A histidine next to a tryptophan, on a helix of a helix-turn-helix DNA binding domain protein, marked the site addressed by this antibody Fv.

Target: MTIIDRMIANRQKRAATTAELDAELASLVYEAMTVHGITWHDIGRALKLSKQRVYQLRAAGDPNRQ

Starting design: VH: QVQLQQSGPRLVRPSQTLSLTCAISGDSITSAGMAWSWIRQSPSRGLEWLGRTLFRRQWINDYAVSVKSRITVNPDTSRNQFTLQLNSVTPEDTALYYCARADQELLVFDIWGQGTLVTVSS VL: QSALTQPASVSGSPGQSITISCTGTSQNIGVDNSVSWYQQHPDKAPKVLLYEVSKRASGVSSRFSGSKSGNTASLTISGLQAEDQADYHCSSYIDNGRFVFGGGTKLTVL

Predicted complex (target, then binder):
Amino acid sequence: MTIIDRMIANRQKRAATTAELDAELASLVYEAMTVHGITWHDIGRALKLSKQRVYQLRAAGDPNRQ
Amino acid sequence: QVQLQQSGPRLVRPSQTLSLTCAISGDSITSAGMAWSWIRQSPSRGLEWLGRTLFRRQWINDYAVSVKSRITVNPDTSRNQFTLQLNSVTPEDTALYYCARADQELLVFDIWGQGTLVTVSS
Amino acid sequence: QSALTQPASVSGSPGQSITISCTGTSQNIGVDNSVSWYQQHPDKAPKVLLYEVSKRASGVSSRFSGSKSGNTASLTISGLQAEDQADYHCSSYIDNGRFVFGGGTKLTVL
Repeated sequence: MTIIDRMIANRQKRAATTAELDAELASLVYEAMTVHGITWHDIGRALKLSKQRVYQLRAAGDPNRQ
Repeated sequence: QVQLQQSGPRLVRPSQTLSLTCAISGDSITSAGMAWSWIRQSPSRGLEWLGRTLFRRQWINDYAVSVKSRITVNPDTSRNQFTLQLNSVTPEDTALYYCARADQELLVFDIWGQGTLVTVSS
Repeated sequence: QSALTQPASVSGSPGQSITISCTGTSQNIGVDNSVSWYQQHPDKAPKVLLYEVSKRASGVSSRFSGSKSGNTASLTISGLQAEDQADYHCSSYIDNGRFVFGGGTKLTVL
């Protein structure tokens, strides 16, 4: 494996890890709102996100999303 | 159209429990996106949010810090209503009590009951 | 005493514009756009006018407008009419389904 191949693998690992964390956040937002009754405002204040972004995350975290 | 109809006694003695009922028509107490709240109004304090209940996977209750030790809000799905129970009342609890529906997306009270004036006096 | 400060009363003549202030802190009004306004006529329940600072509830006249600067929200009523004579309350969302209100402002139309 070349040093360039190791650089490419590092970038791919970073992208995969980021995707996993993004999916986890979306799932947590969905659970917070649908199970625990937490408002978009509570989440937006805590994470410094807009109302629109919070609802985008909720939609992405819906296990029945297709 | 959604309506909230209040009932309950208007005179309560100090140290007793204030109990009020709010009946819901035109909506379900388990309606997604809504919470069911009690708010009171007095000349000295204005409008004061007391607490709420809402249904998601389970019933969730939240109460104002000022009354948290004395308040209970109880949903009743079979009658489509919710109650306020405020223990150990004093004359400072004399107020006009409202139930109200809170829209959890808009963060407003969009439907209100007619109000019940409760006097706490010996 | 209320968490949000409003003037106790304001007055205006028909056709004029008036503004009602609602002052809080950086922890409520100052931190986000969760301010709402309610109109309450005598012996009636409050009725929502505005939400999210400036958005009008369904059926509310465009004579009602809202704004916010720093820790102060404002309700402006243009083209004042006799029917606007009422009490006006501001409110802010806090957290966990909790709300705070102003002390209310009595508007008199002269």

Nothing was measured in a lab: every structure and outcome was a computed prediction. Residues are numbered sequentially along each chain, not by an antibody scheme.

At the start, heavy-chain CDR-H2 lay against target M33 to H36, while CDR-H3 reached target T39, W40, H41, K51 and Y55. The light-chain loops met target T39, H41, D42, R45 and K51. Each mutant was built from, and compared with, the best design so far, called the incumbent.

## Mutant 1: CDR-H2

Heavy-chain R57S with Q58Y improved predicted target engagement. Serine kept the arginine's contact with target V35. Where glutamine had made no lasting contact, tyrosine rested against V35 and hydrogen-bonded to target H36. Its ring and hydroxyl plausibly suited this partly nonpolar, partly polar patch, although neither substitution was tested alone. Both were carried forward.

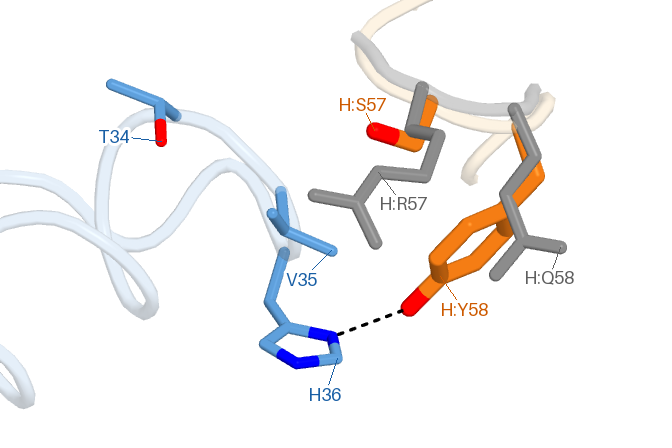
Heavy-chain R57S and Q58Y beside target T34, V35 and H36, with old side chains gray, new ones orange and target residues blue. These views use one predicted model apiece and draw its polar contacts as dashes; the text goes by what most predictions agree on, which may be fewer bonds.

## Mutant 2: CDR-H3

Heavy-chain L107I was classed as reducing predicted affinity. Leucine had touched target T39, W40 and H41, whereas isoleucine missed H41, and light-chain Y93 lost its packing against T39. Branching closer to the backbone may have fitted this surface less well. Leucine stayed.

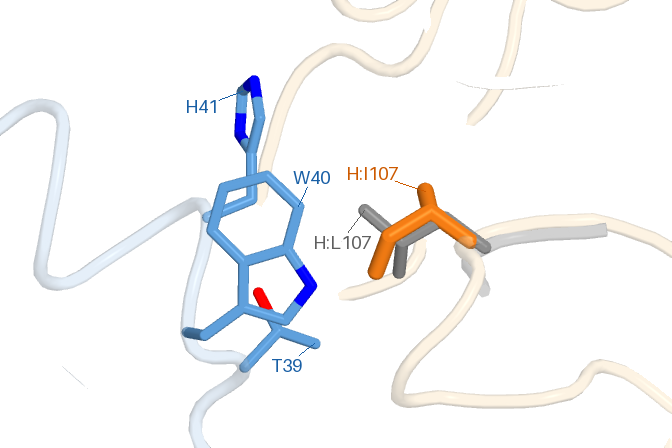
Heavy-chain L107I beside target T39, W40 and H41.

## Mutant 3: CDR-H2 and CDR-L1

Heavy-chain R56Q with light-chain S34L was expected to bind far worse. The arginine had leaned on target T34 and V35, and the serine had grazed target H41. The mutant could not be placed reliably, so no new contacts explained the drop.

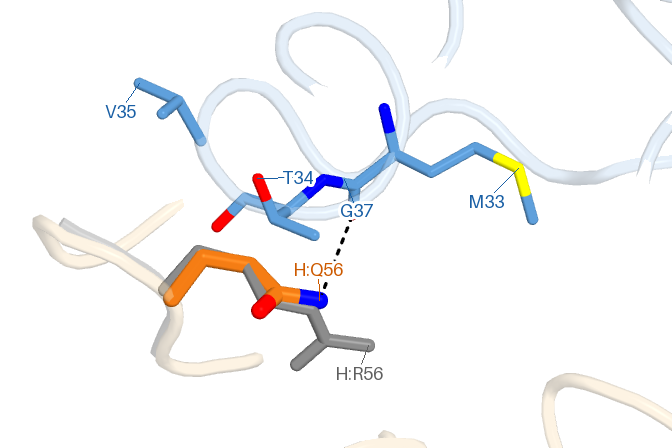
Heavy-chain R56Q with target M33, T34, V35 and G37.

## Mutant 4: CDR-L1

In a word, the prediction for light-chain V31D was better. Valine had only brushed target R45, but aspartate formed a salt bridge and a backbone hydrogen bond with it. Complementary charge was the likely benefit, though light-chain D32 and S34 also gained backbone hydrogen bonds to target H41, in D32's case replacing its earlier contacts there. This mutant became the incumbent.

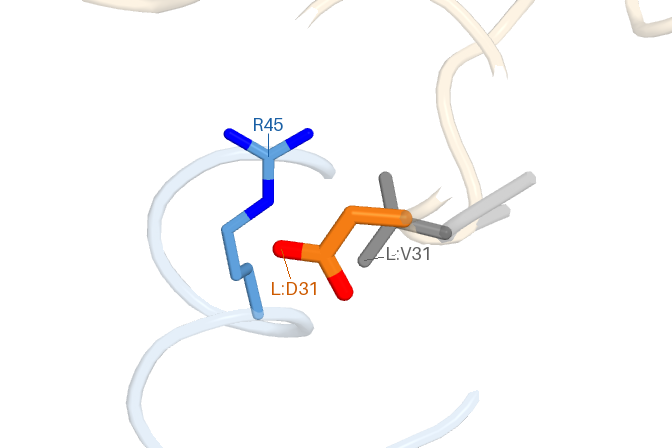
Light-chain V31D beside target R45.

## Mutant 5: CDR-H3, CDR-L1 and CDR-L3

Heavy-chain L107Y with light-chain D32G and I94L sharply reduced modelled engagement. The original residues had contacted target T39 to H41 and R45, but the mutant had no dependable placement. Tyrosine's bulk or glycine's flexibility could have contributed.

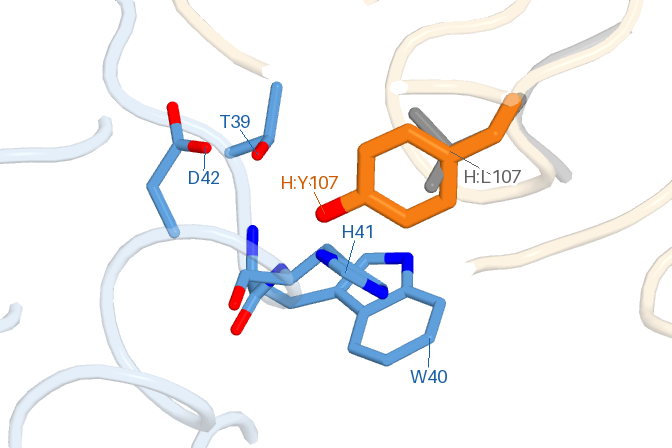
Heavy-chain L107Y, overlaid on the earlier design's pose, with target T39, W40, H41 and D42.

## Mutant 6: CDR-H2 and CDR-L1

Heavy-chain R56E with light-chain D32K was predicted to be strongly affinity-reducing. Both reversed a charge, the first beside target T34 and V35, the second at target H41. Lysine may have been repelled by nearby target R45, but the modelled complex was too uncertain to show this.

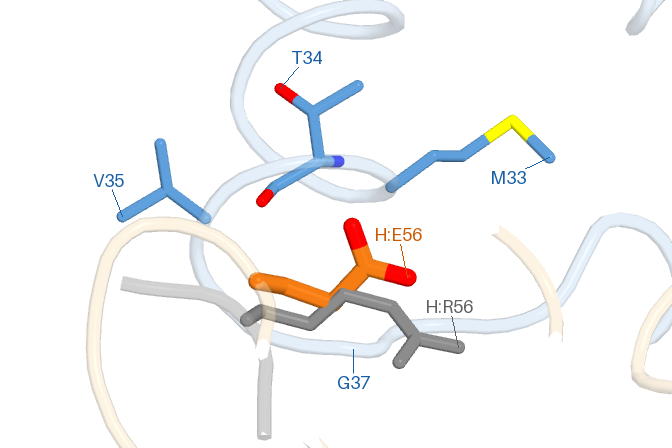
Heavy-chain R56E with target M33, T34, V35 and G37.

## Mutant 7: CDR-H3 and CDR-L3

Heavy-chain L107P with light-chain I94V was computed to be a much poorer binder. Leucine had covered target T39 to H41, and isoleucine had made a backbone hydrogen bond to target R45. No trustworthy arrangement emerged, perhaps because proline constrained CDR-H3, though its effect was not isolated.

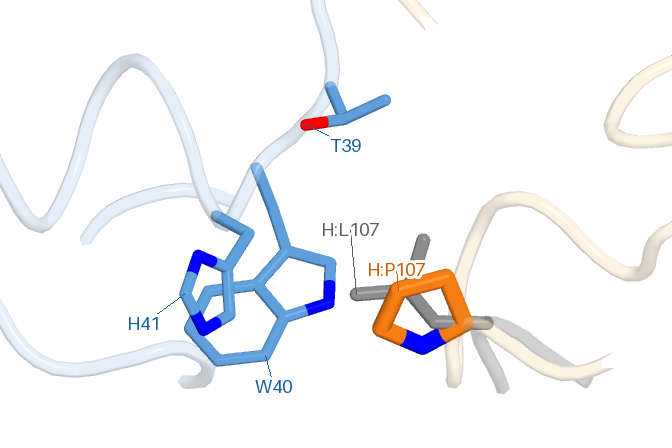
Heavy-chain L107P with target T39, W40 and H41.

## Mutant 8: CDR-H2 and CDR-L1

For heavy-chain L54F and I60R with light-chain D32R, the short verdict was far worse. The leucine had skimmed target G37, the isoleucine had lain against H36, and the aspartate had bonded to H41. Larger side chains and added positive charge were both possible causes, with no reliable structure to distinguish them.

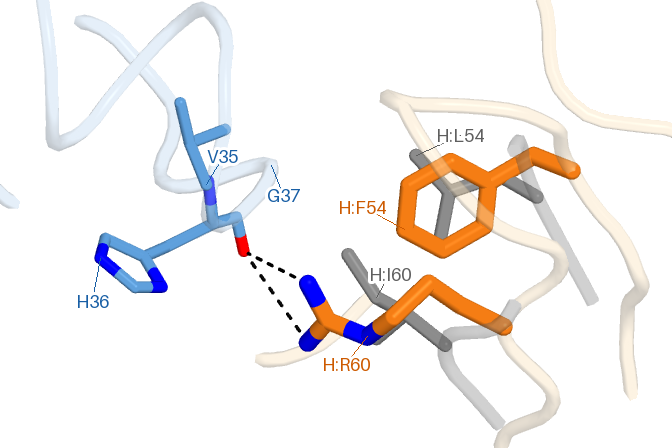
Heavy-chain I60R and L54F with target V35, H36 and G37.

## Mutant 9: CDR-H3

Heavy-chain E105M lowered predicted engagement relative to the incumbent. Methionine preserved the backbone hydrogen bonds to target W40 and K51 and the contact with Y55, but no longer packed against K51. An acidic side chain probably suited the neighbourhood of that lysine better, and glutamate was retained.

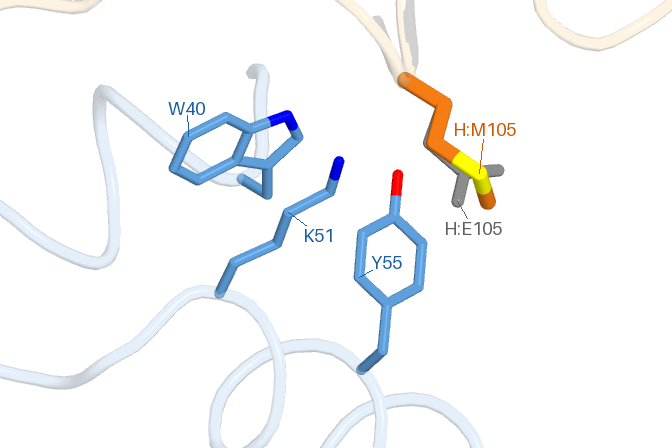
Heavy-chain E105M beside target W40, K51 and Y55.

## Mutant 10: CDR-L3

Light-chain Y93Q with D95N counted as a large loss of predicted affinity. Glutamine kept tyrosine's hydrogen bonds to target T39 and D42 and added one to H41, yet of those three it packed only against H41. Light-chain position 95 remained marginal, while light-chain I94 lost its bond to target R45. The pair suggested that hydrogen bonds could not replace the ring's broad surface.

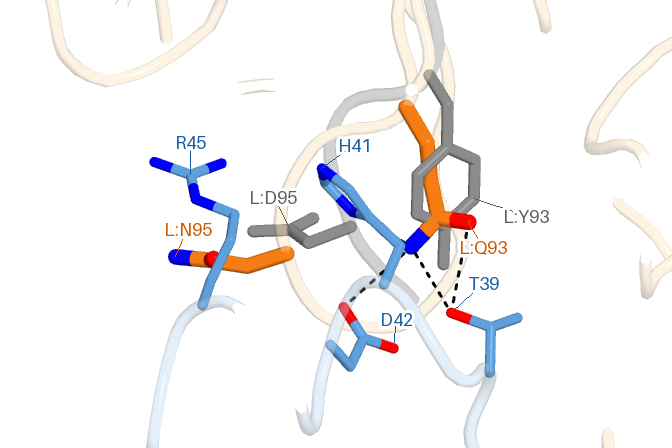
Light-chain Y93Q and D95N beside target T39, H41, D42 and R45.

## Mutant 11: CDR-H2, CDR-L1 and CDR-L3

Heavy-chain R56V with light-chain S34T and I94L was expected to be a far weaker binder. Valine touched target V35, H36 and G37, where arginine had touched T34 and V35. Threonine added packing against target W40 and H41, and leucine kept the backbone bond to R45. These plausible-looking contacts did not explain the decline.

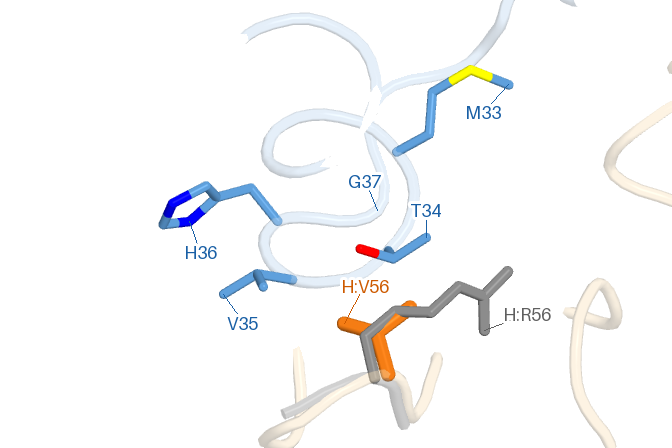
Heavy-chain R56V beside target M33 through G37.

## Mutant 12: CDR-L1

Light-chain N33W was, in a word, neutral in the prediction. Asparagine had sat at the fringe of target H41 and R45. Tryptophan settled against R45, and heavy-chain E105 gained a salt bridge to target K51. The added contacts brought no clear advantage, so the incumbent stood.

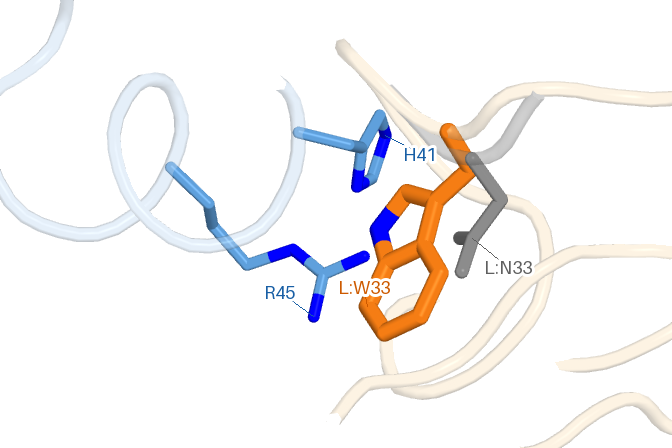
Light-chain N33W beside target H41 and R45.

## Mutant 13: CDR-H2 and CDR-L1

Heavy-chain R56A with light-chain D32S and S34T improved computed engagement. Alanine kept only the contact with target V35, while neighbouring heavy-chain S57 gained hydrogen bonds to the V35 backbone, perhaps because the loop could now sit closer. Light-chain S32 hydrogen-bonded to target H41, and light-chain T34 traded a backbone bond to H41 for packing against W40 and H41.

All three were carried forward, and the credit belonged to the set. S34T had also appeared in mutant 11, so it did not guarantee a gain.

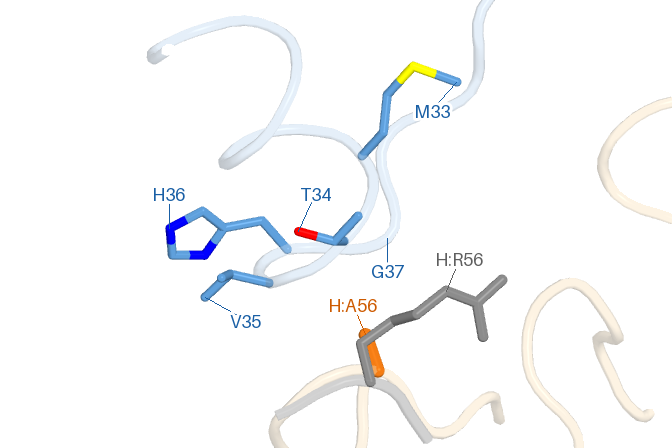
Heavy-chain R56A beside target M33 through G37.

## Mutant 14: CDR-H3 and CDR-L3

Heavy-chain L107H with light-chain D95N was modelled as strongly affinity-reducing. Histidine retained leucine's contacts and added a hydrogen bond to target T39, while asparagine, like aspartate, hardly reached target D42. However, light-chain S32 lost its bond to target H41, light-chain T34 its packing against W40, and heavy-chain E105 its backbone bond to K51. A polar ring may have unsettled its neighbours, though D95N could not be excluded.

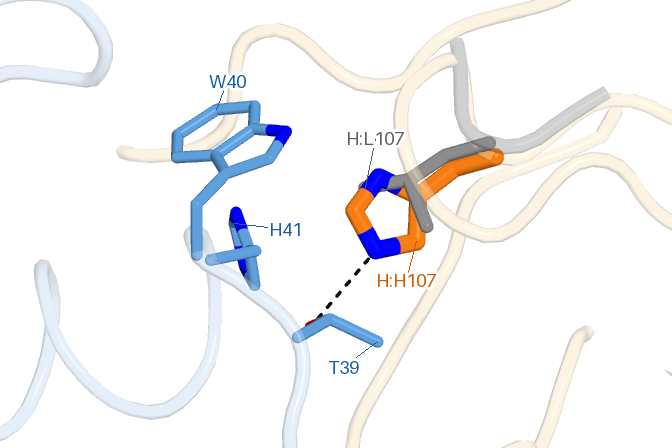
Heavy-chain L107H beside target T39, W40 and H41.

## Mutant 15: CDR-H2

Heavy-chain A56Y gave a worse predicted binder. Tyrosine spread beyond target V35 to M33, T34 and G37, but heavy-chain S57 lost its hydrogen bonds to the V35 backbone. Those bonds apparently mattered more than the wider coverage, and alanine stayed.

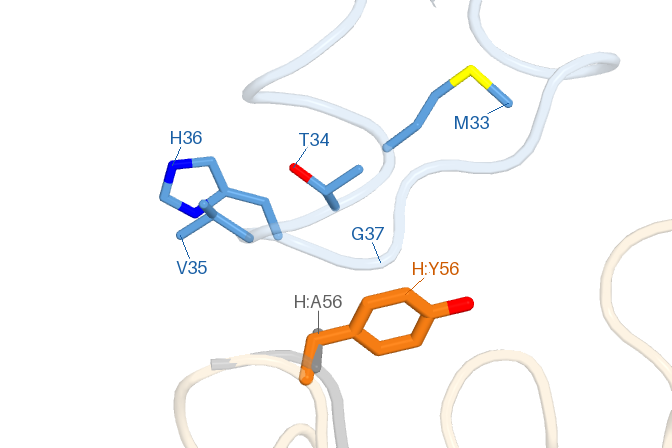
Heavy-chain A56Y beside target M33 through G37.

## Mutant 16: CDR-L2

One word summed up the prediction for light-chain E52L: worse. Glutamate had lain along target K51 and formed a salt bridge with it, whereas leucine scarcely reached K51 or W40. Heavy-chain E105 picked up a salt bridge to K51 but lost its backbone bond there, which seemingly did not compensate. The incumbent was kept.

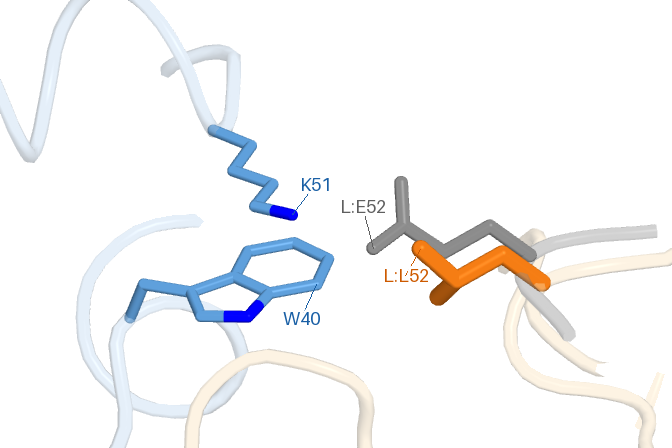
Light-chain E52L beside target W40 and K51.

## The resulting design

Mutant 13 was the best overall, with predicted binding far better than the start. It carried heavy-chain R56A, R57S and Q58Y, and light-chain V31D, D32S and S34T.

Final design: VH: QVQLQQSGPRLVRPSQTLSLTCAISGDSITSAGMAWSWIRQSPSRGLEWLGRTLFASYWINDYAVSVKSRITVNPDTSRNQFTLQLNSVTPEDTALYYCARADQELLVFDIWGQGTLVTVSS VL: QSALTQPASVSGSPGQSITISCTGTSQNIGDSNTVSWYQQHPDKAPKVLLYEVSKRASGVSSRFSGSKSGNTASLTISGLQAEDQADYHCSSYIDNGRFVFGGGTKLTVL

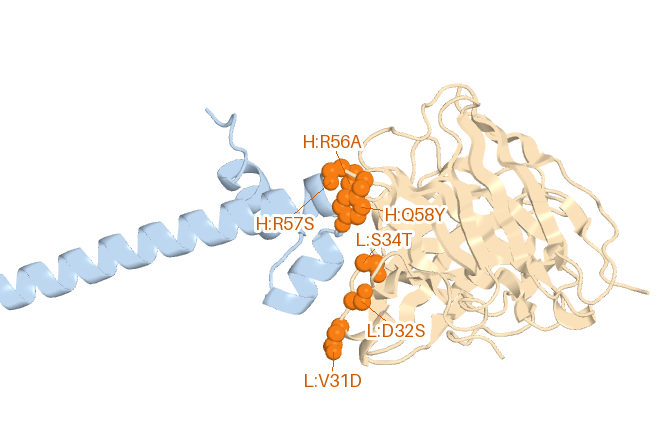
The whole final complex, with the target pale blue, the binder pale orange and side chains that differ from the start as orange spheres.

## What the predictions favored

Around target T39 to D42, the predictions favored leucine at heavy-chain 107 and tyrosine at light-chain 93, accompanied by small hydroxyl-bearing residues at light-chain 32 and 34. The evidence was most direct for leucine, where even isoleucine fell short.

At target V35 and H36, they favored small residues at heavy-chain 56 and 57, which seemed to allow backbone hydrogen bonding, with tyrosine at 58 and the original isoleucine at 60 against H36. Near the target's basic residues they favored acids: light-chain E52 and heavy-chain E105 by K51, and light-chain D31 by R45, although the D31 salt bridge did not persist in the final model.

The changes to avoid were replacing heavy-chain L107, putting a bulky ring at heavy-chain 56, and exchanging the glutamates near K51 for nonpolar residues. Positive charge at light-chain 32 and substitutions at light-chain 93 to 95 also looked unfavorable, but were seen only in combinations. Overall, the predictions rewarded matching shape and charge more consistently than extra contacts.